# A nanobody against an Xre/MbcA/ParS antitoxin domain

The target's only cysteine sits at the end of a helix near its C terminus, beside a small alanine and glycine. The protein is an antitoxin from Hyphomicrobiales containing an Xre/MbcA/ParS toxin-binding domain, and the binder is a nanobody. All structures and binding outcomes here are computed predictions, with nothing measured.

Target sequence: MFIIPQRTRRHRAEKNQPLTVEESDRAVRLVRVQTLAGDTFDVDKANIWLRRSLAELHGETPLAVAQTETGGRVVETILGKIACGAAA

Starting nanobody: QVKLEESGGGLVQAGGSLRLSCAASGRSFSSYALGWFRQTPGKERELVAAISRRGRFTHYADSVKGRFTISRDNAKSTVYLQMNSLKPEDTAVYYCAANDLEKGYNYWGPGTQVTVSS

Numbering runs sequentially along each chain, without an antibody numbering scheme. The site pairs the target's Cys84 helix with another carrying Leu36, Asp39 and Thr40. The nanobody starts with CDR2 lying across both and CDR3 reaching Ala83 through Gly85. Every edit is in the nanobody, and each variant is built on the current lead, initially the starting design.

## Arginine 54 to leucine, phenylalanine 57 to glutamine

In CDR2, Arg54 rests against the target's Asp39, while Phe57 covers its Leu36, Leu79, Gly80 and Ala83. For this binder, the pair of edits is predicted to help binding, and both are carried forward.

Leu54 stays against Asp39 and adds a backbone hydrogen bond to it, as does the binder's Gly55. Gln57 still touches Leu36 and Ala83, but also hydrogen-bonds to Asp39, Thr40 and the backbones of Leu36 and Gly80. An amide can satisfy polar groups that a phenyl ring only covers, which may explain the gain, though neither edit is isolated.

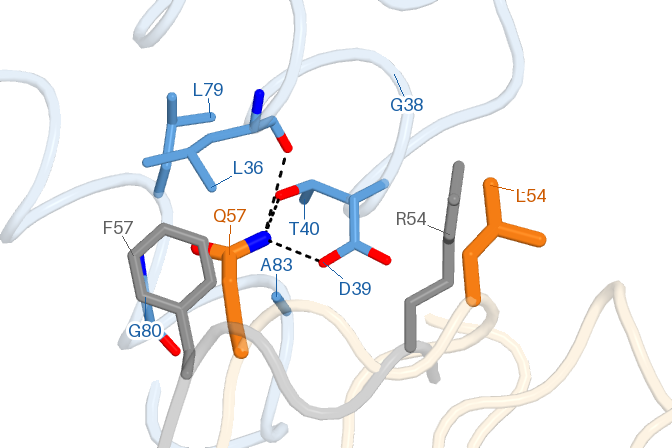
Arginine 54 to leucine and phenylalanine 57 to glutamine near Leu36, Asp39, Thr40 and Gly80, with old side chains gray, new ones orange and target residues blue. Dashes in these pictures mark polar contacts in a single prediction; only those that persist from model to model count as bonds in the text.

## Arginine 53 to lysine

Arg53, in CDR2, lies against the target's Asp39 and Phe41 and hydrogen-bonds to the backbones of Gly38 and Phe41. Evaluated for its predicted effect on binding, lysine is unfavorable.

It only grazes the stretch from Gly38 to Asp42, and the binder's Gly55 and Gln57 lose their backbone bonds to Asp39. The charge is unchanged, so the reach and multiple donors of the guanidinium probably matter.

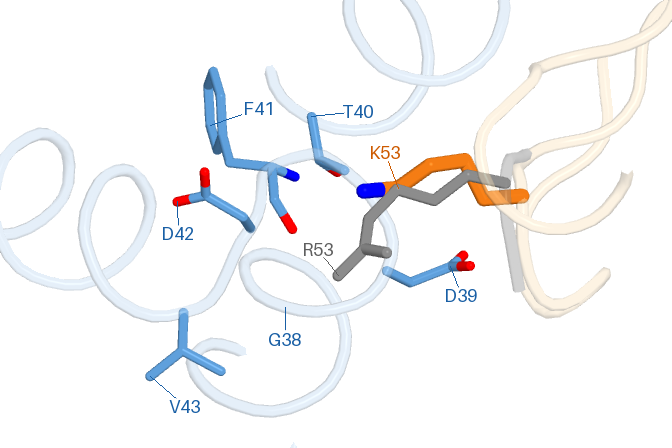
Arginine 53 to lysine beside target residues Gly38 through Val43.

## Threonine 58 to phenylalanine

Thr58, also in CDR2, just brushes the target's Cys84. Against the target, the phenylalanine form is predicted to perform better, and it becomes the current lead.

Phe58 is equally peripheral, so the contacts do not explain the improvement.

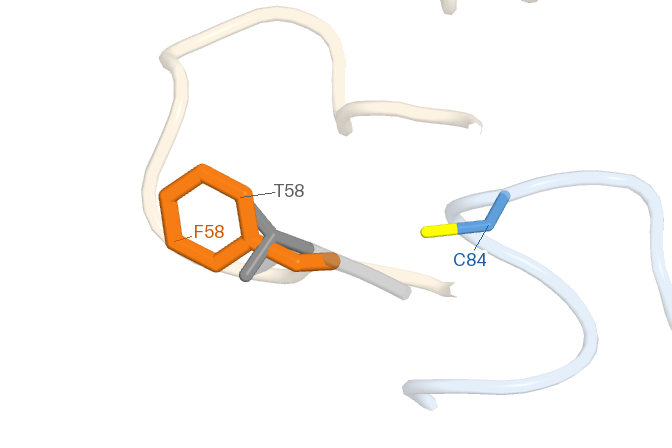
Threonine 58 to phenylalanine near the target's Cys84.

## Alanine 50 to threonine, glycine 55 to glutamine

In CDR2, Ala50 sits against the target's Cys84, and the backbone of Gly55 bonds to Asp39. Compared with the current lead, this variant is predicted to bind much more weakly.

Both contacts survive, while the binder's His59 leaves Ala86 and its Leu101 picks up Ile82. These shifts hardly account for the loss. Threonine could crowd the cysteine, or glutamine could strain a turn suited to glycine.

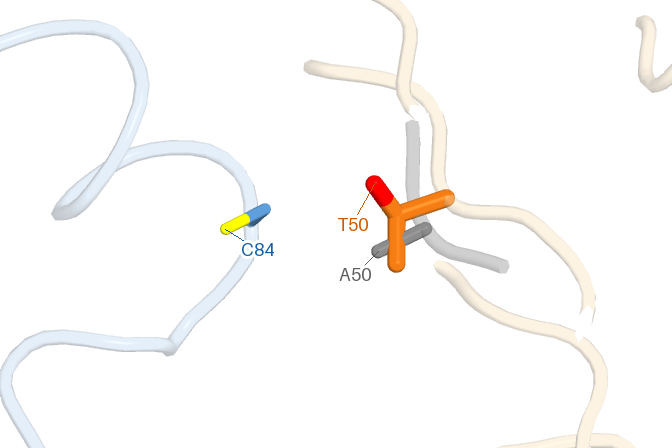
Alanine 50 to threonine beside the target's Cys84.

## Arginine 56 to tyrosine

Arg56 of CDR2 leans on the target's Thr35 and Asp39 and bonds to the latter through its backbone. Predicted affinity after the edit turns out about the same, so the current lead stays.

Tyrosine reproduces these contacts. A backbone bond needs no particular side chain, and positive charge appears dispensable here despite the neighboring aspartate.

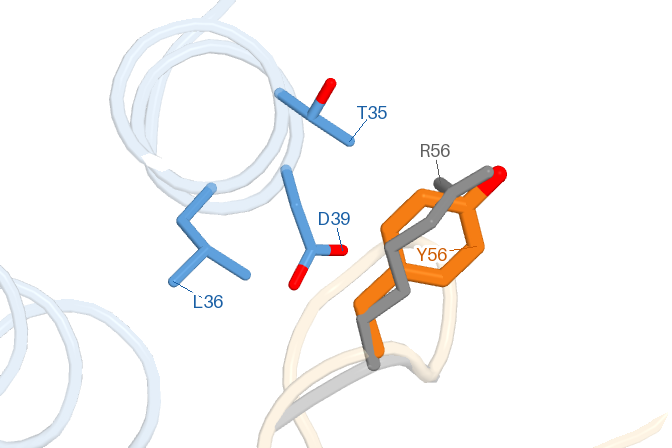
Arginine 56 to tyrosine with the target's Thr35, Leu36 and Asp39.

## Serine 52 to threonine

Ser52 in CDR2 hydrogen-bonds to the target's Asp39 and touches Ala83. Relative to the current lead, predicted binding deteriorates sharply.

The variant cannot be placed reliably on the target. Threonine keeps the hydroxyl and adds only a methyl group, suggesting that there is very little room between the helices at this point.

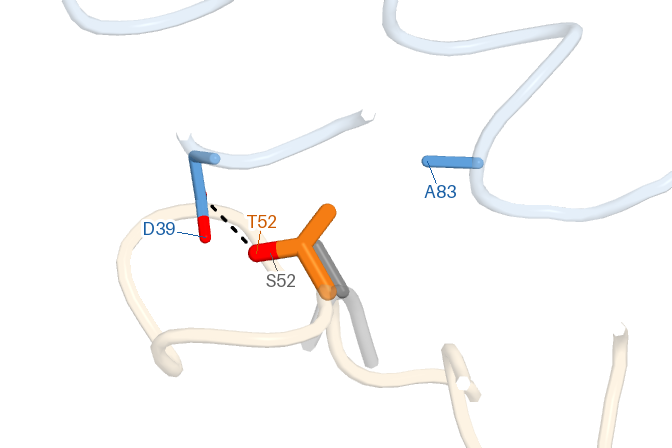
Serine 52 to threonine with the target's Asp39 and Ala83.

## Serine 52 to asparagine, arginine 53 to lysine

These edits replace the serine bonded to the target's Asp39 and the arginine holding its Gly38 and Phe41 backbones. Together they are predicted to hinder binding severely.

Asn52 touches Ala83 without bonding to Asp39, and Lys53 finds no stable partner. The binder's Leu54 and Gly55 also release Asp39, and a new salt bridge to it from Arg56 evidently cannot compensate. Lysine alone cost less, so asparagine probably adds to the damage.

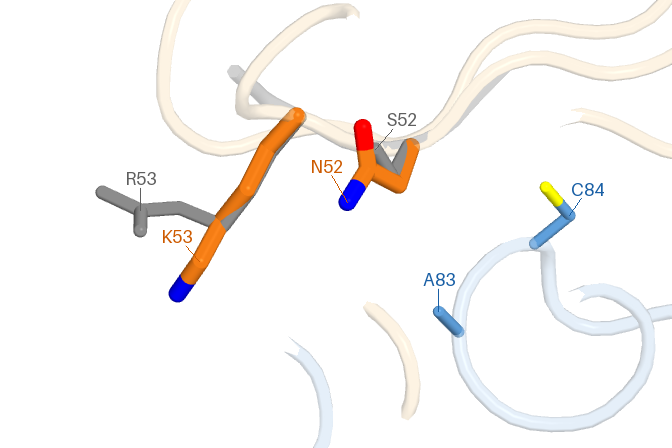
Serine 52 to asparagine and arginine 53 to lysine, with the old binder laid onto the new pose and the target's Ala83 and Cys84 drawn.

## Leucine 101 to serine

Leu101, in CDR3, skims the target's Thr40, Ile82 and Ala83. The computed effect of serine on binding is neutral, and the edit is not kept.

Ser101 makes no lasting contact, which suggests that the leucine contributes little at this stage.

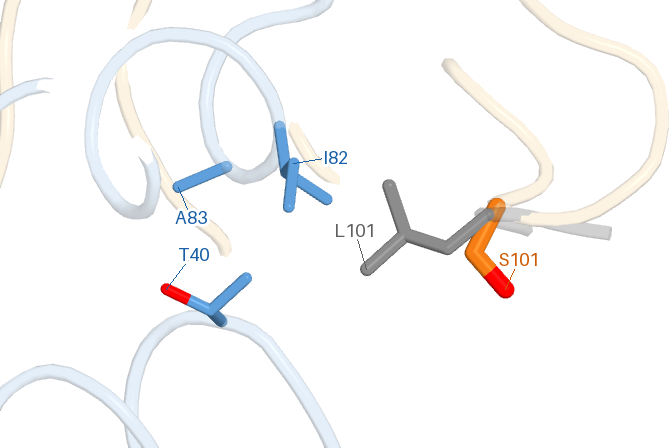
Leucine 101 to serine near the target's Thr40, Ile82 and Ala83.

## Tyrosine 105 to tryptophan

Tyr105 of CDR3 lies over the target's Gly85 and hydrogen-bonds to the Cys84 backbone. The tryptophan form is expected to perform on a par with the current lead, which is retained.

Trp105 covers Gly85 but loses the bond. Glycine leaves the backbone open to a flat ring, and that contact may matter more than the hydroxyl does.

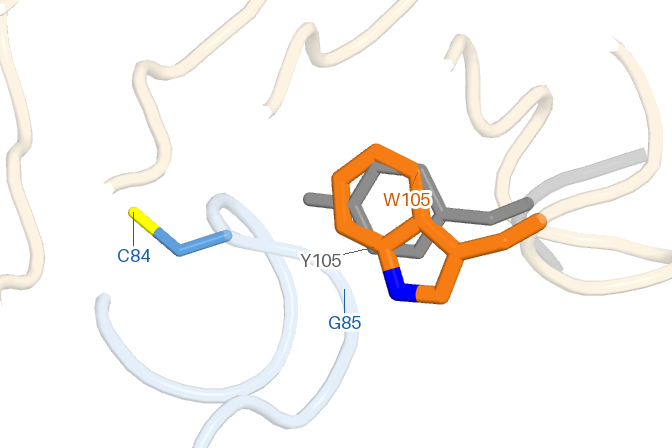
Tyrosine 105 to tryptophan with the target's Cys84 and Gly85.

## Leucine 54 to proline, asparagine 99 to phenylalanine

Leu54 touches the target's Asp39 and bonds to it through the backbone, while Asn99 in CDR3 only grazes Gly85. Against the current lead, predicted binding is far weaker.

No convincing complex emerges. Proline lacks the backbone NH that a carboxylate would accept and restricts the loop, making it the likelier cause, although phenylalanine is not tested separately.

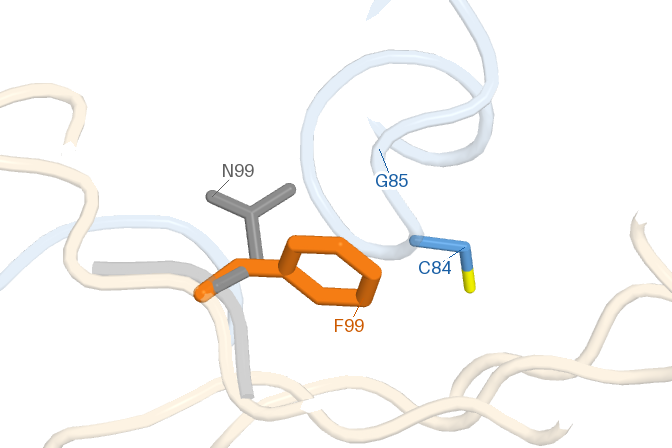
Asparagine 99 to phenylalanine near the target's Cys84 and Gly85, with the variant laid onto the earlier design's pose.

## Arginine 53 to methionine

Arg53 hydrogen-bonds to the target's backbone at Gly38 and Phe41, where the helix gives way to a loop. With methionine, modelled affinity turns out much lower.

Met53 has no persistent contact, and the binder's Ser52, Leu54 and Gly55 all lose their bonds to Asp39, although Arg56 forms a salt bridge with it. Methionine offers length without donors, so arginine's hydrogen bonds seem to hold the surrounding loop in register.

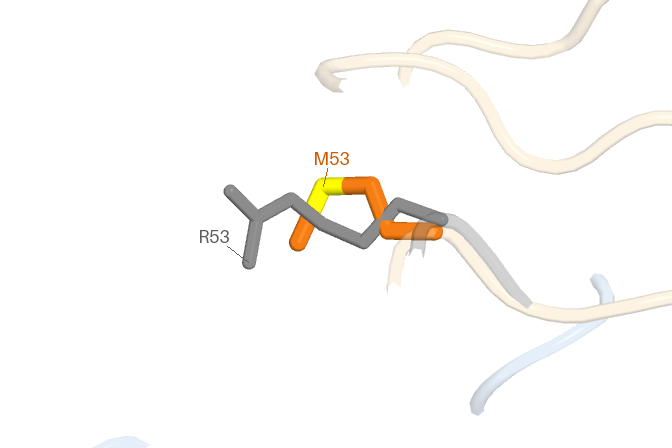
Arginine 53 to methionine, with the old binder laid onto the new pose and no target residue near enough to draw.

## Serine 52 to tyrosine, arginine 53 to leucine

Ser52 sits between the target's Asp39 and Ala83, with Arg53 reaching Gly38 and Phe41. With both replaced, predicted binding falls steeply.

The nanobody adopts a different pose, with Tyr52 against the target's Val28 and Val31 and Leu53 disengaged. A ring probably cannot fit where serine did, and leucine cannot supply arginine's hydrogen bonds.

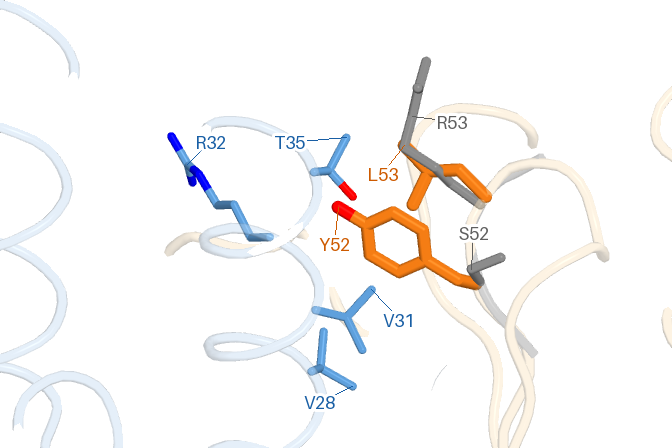
Serine 52 to tyrosine and arginine 53 to leucine, with the old binder laid onto the new pose near the target's Val28, Val31, Arg32 and Thr35.

## Leucine 54 to isoleucine, glutamine 57 to leucine

Leu54 bonds to the target's Asp39, and Gln57 links both helices through hydrogen bonds to Leu36, Asp39, Thr40 and Gly80. This pair is predicted to hinder binding.

Leu57 makes the same nonpolar contacts as the original phenylalanine, with no hydrogen bonds. Ile54 still touches Asp39, but it and the binder's Ser52 no longer bond there. The result fits a preference for an amide at 57, though isoleucine may share the blame.

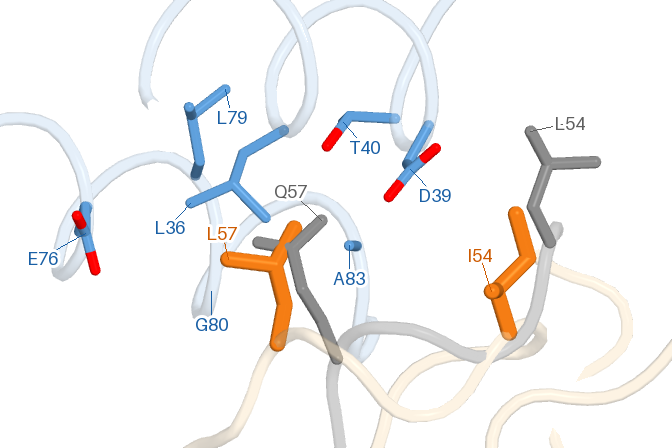
Leucine 54 to isoleucine and glutamine 57 to leucine near the target's Leu36, Asp39, Leu79, Gly80 and Ala83.

## Arginine 56 to leucine, asparagine 99 to tyrosine

Arg56 contacts the target's Thr35 and Asp39, while Asn99 hardly reaches Gly85. The predicted effect on binding is favorable, and both edits enter the current lead.

Tyr99 lies against Cys84 and Gly85 and hydrogen-bonds to the Ile82 backbone, plausibly satisfying an exposed carbonyl at the helix end. Leu56 keeps only a nonpolar contact with Asp39, and the binder's Gly55 and Gln57 lose their backbone bonds there. The new contacts point toward tyrosine, but the gain belongs to the pair.

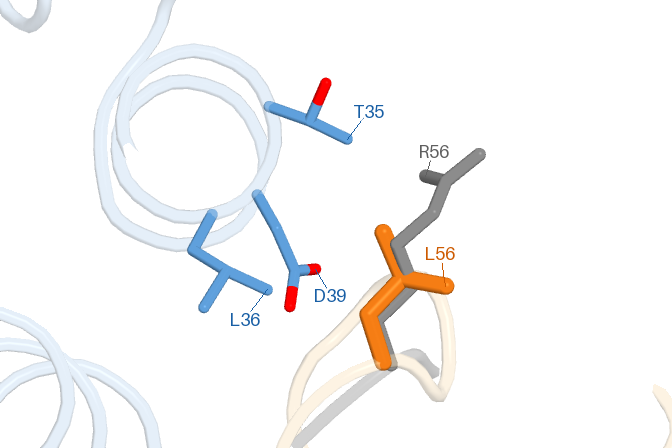
Arginine 56 to leucine with the target's Thr35, Leu36 and Asp39.

## Leucine 54 to tyrosine, tyrosine 105 to lysine

Leu54 sits against the target's Asp39, and Tyr105 covers Gly85 while bonding to the Cys84 backbone. This form is predicted to perform far worse than the current lead.

Its placement on the target is too uncertain to read contacts from. Extra bulk at 54, the missing ring at 105, or both could be responsible.

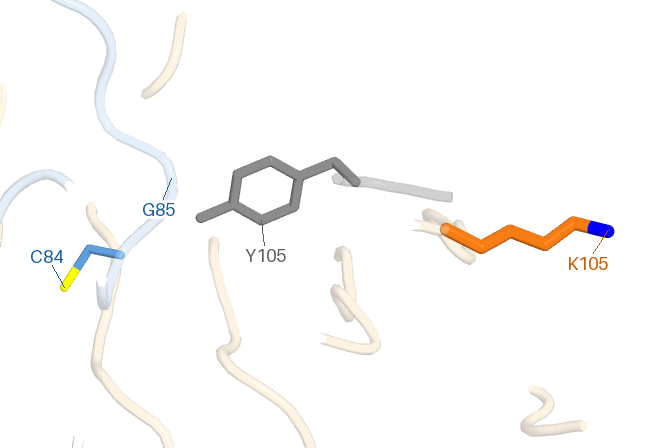
Tyrosine 105 to lysine near the target's Cys84 and Gly85, with the variant laid onto the earlier design's pose.

## Leucine 54 to isoleucine, tyrosine 99 to glycine

Leu54 contacts the target's Asp39, while Tyr99 engages Ile82, Cys84 and Gly85. Compared with the current lead, expected binding is weaker.

Ile54 preserves leucine's contacts this time, and binder residues 55 through 57 regain backbone bonds to Asp39. Gly99 loses hold of the target, which makes the missing tyrosine the likelier cause, although isoleucine is again untested alone.

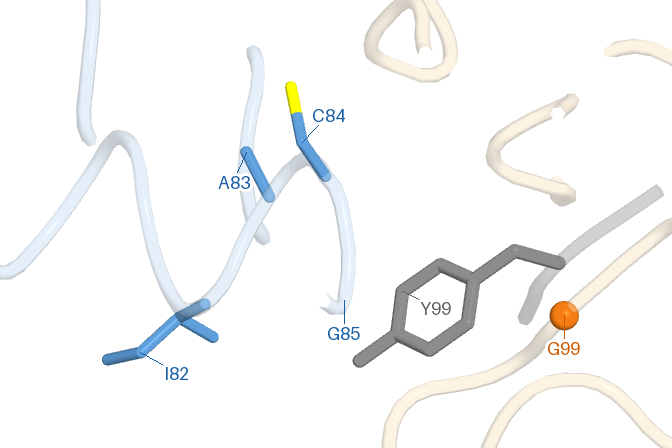
Tyrosine 99 to glycine beside target residues Ile82 through Gly85.

## Leucine 54 to asparagine

Leu54 meets the target's Asp39 with both its side chain and its backbone. Predicted affinity with asparagine turns out lower, and leucine stays.

Asn54 hydrogen-bonds to Asp39, and the binder's Arg53 gains a salt bridge to Asp42. However, Arg53 releases the Phe41 backbone, and Ser52 and Leu56 both let go of Asp39. The new polar contacts seem to come at the expense of a better arrangement.

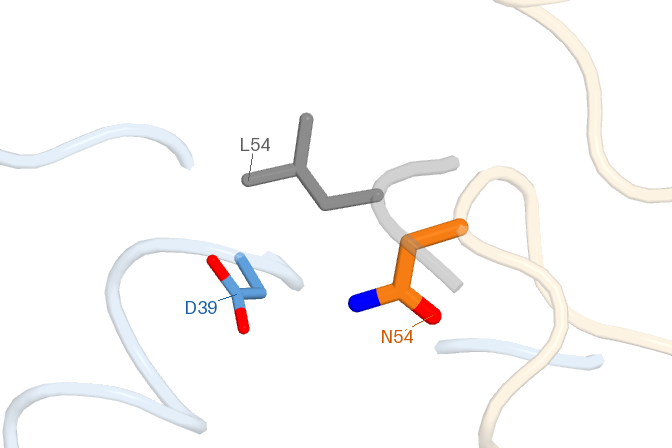
Leucine 54 to asparagine beside the target's Asp39.

## The final design and what the target wants

The best design overall carries arginine 54 to leucine, arginine 56 to leucine, glutamine in place of phenylalanine 57, threonine 58 to phenylalanine and asparagine 99 to tyrosine. It is predicted to bind far better than the start, with a confidently modelled interface.

Final nanobody: QVKLEESGGGLVQAGGSLRLSCAASGRSFSSYALGWFRQTPGKERELVAAISRLGLQFHYADSVKGRFTISRDNAKSTVYLQMNSLKPEDTAVYYCAAYDLEKGYNYWGPGTQVTVSS

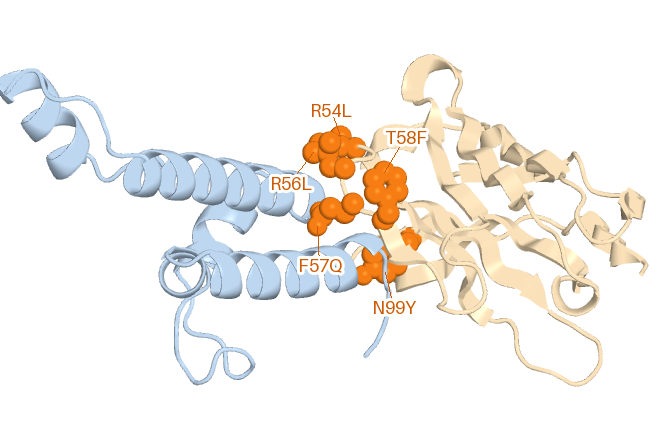
The final complex, with the target pale blue, the binder pale orange and side chains that differ from the start as orange spheres.

The predictions favor a CDR2 fitted closely around the target's Asp39. That means a small serine at 52, arginine at 53 to bond to the target backbone, leucine at 54 with its backbone NH available, and probably glutamine at 57 to bridge the helices. Position 56 tolerates uncharged side chains, and phenylalanine is favored at 58 for no evident reason.

Around the target's Cys84 and Gly85, the favored design has Ala50, His59 and aromatic rings at 99 and 105, with Tyr99 also bonding to the Ile82 backbone. The predictions argue most clearly against enlarging Ser52, replacing Arg53 even with lysine, or putting asparagine at 54. Proline or tyrosine at 54, lysine at 105, threonine at 50 and glutamine at 55 are suspect, though seen only in pairs. A new salt bridge to the target does not appear to make up for disturbing the hydrogen bonds around Asp39.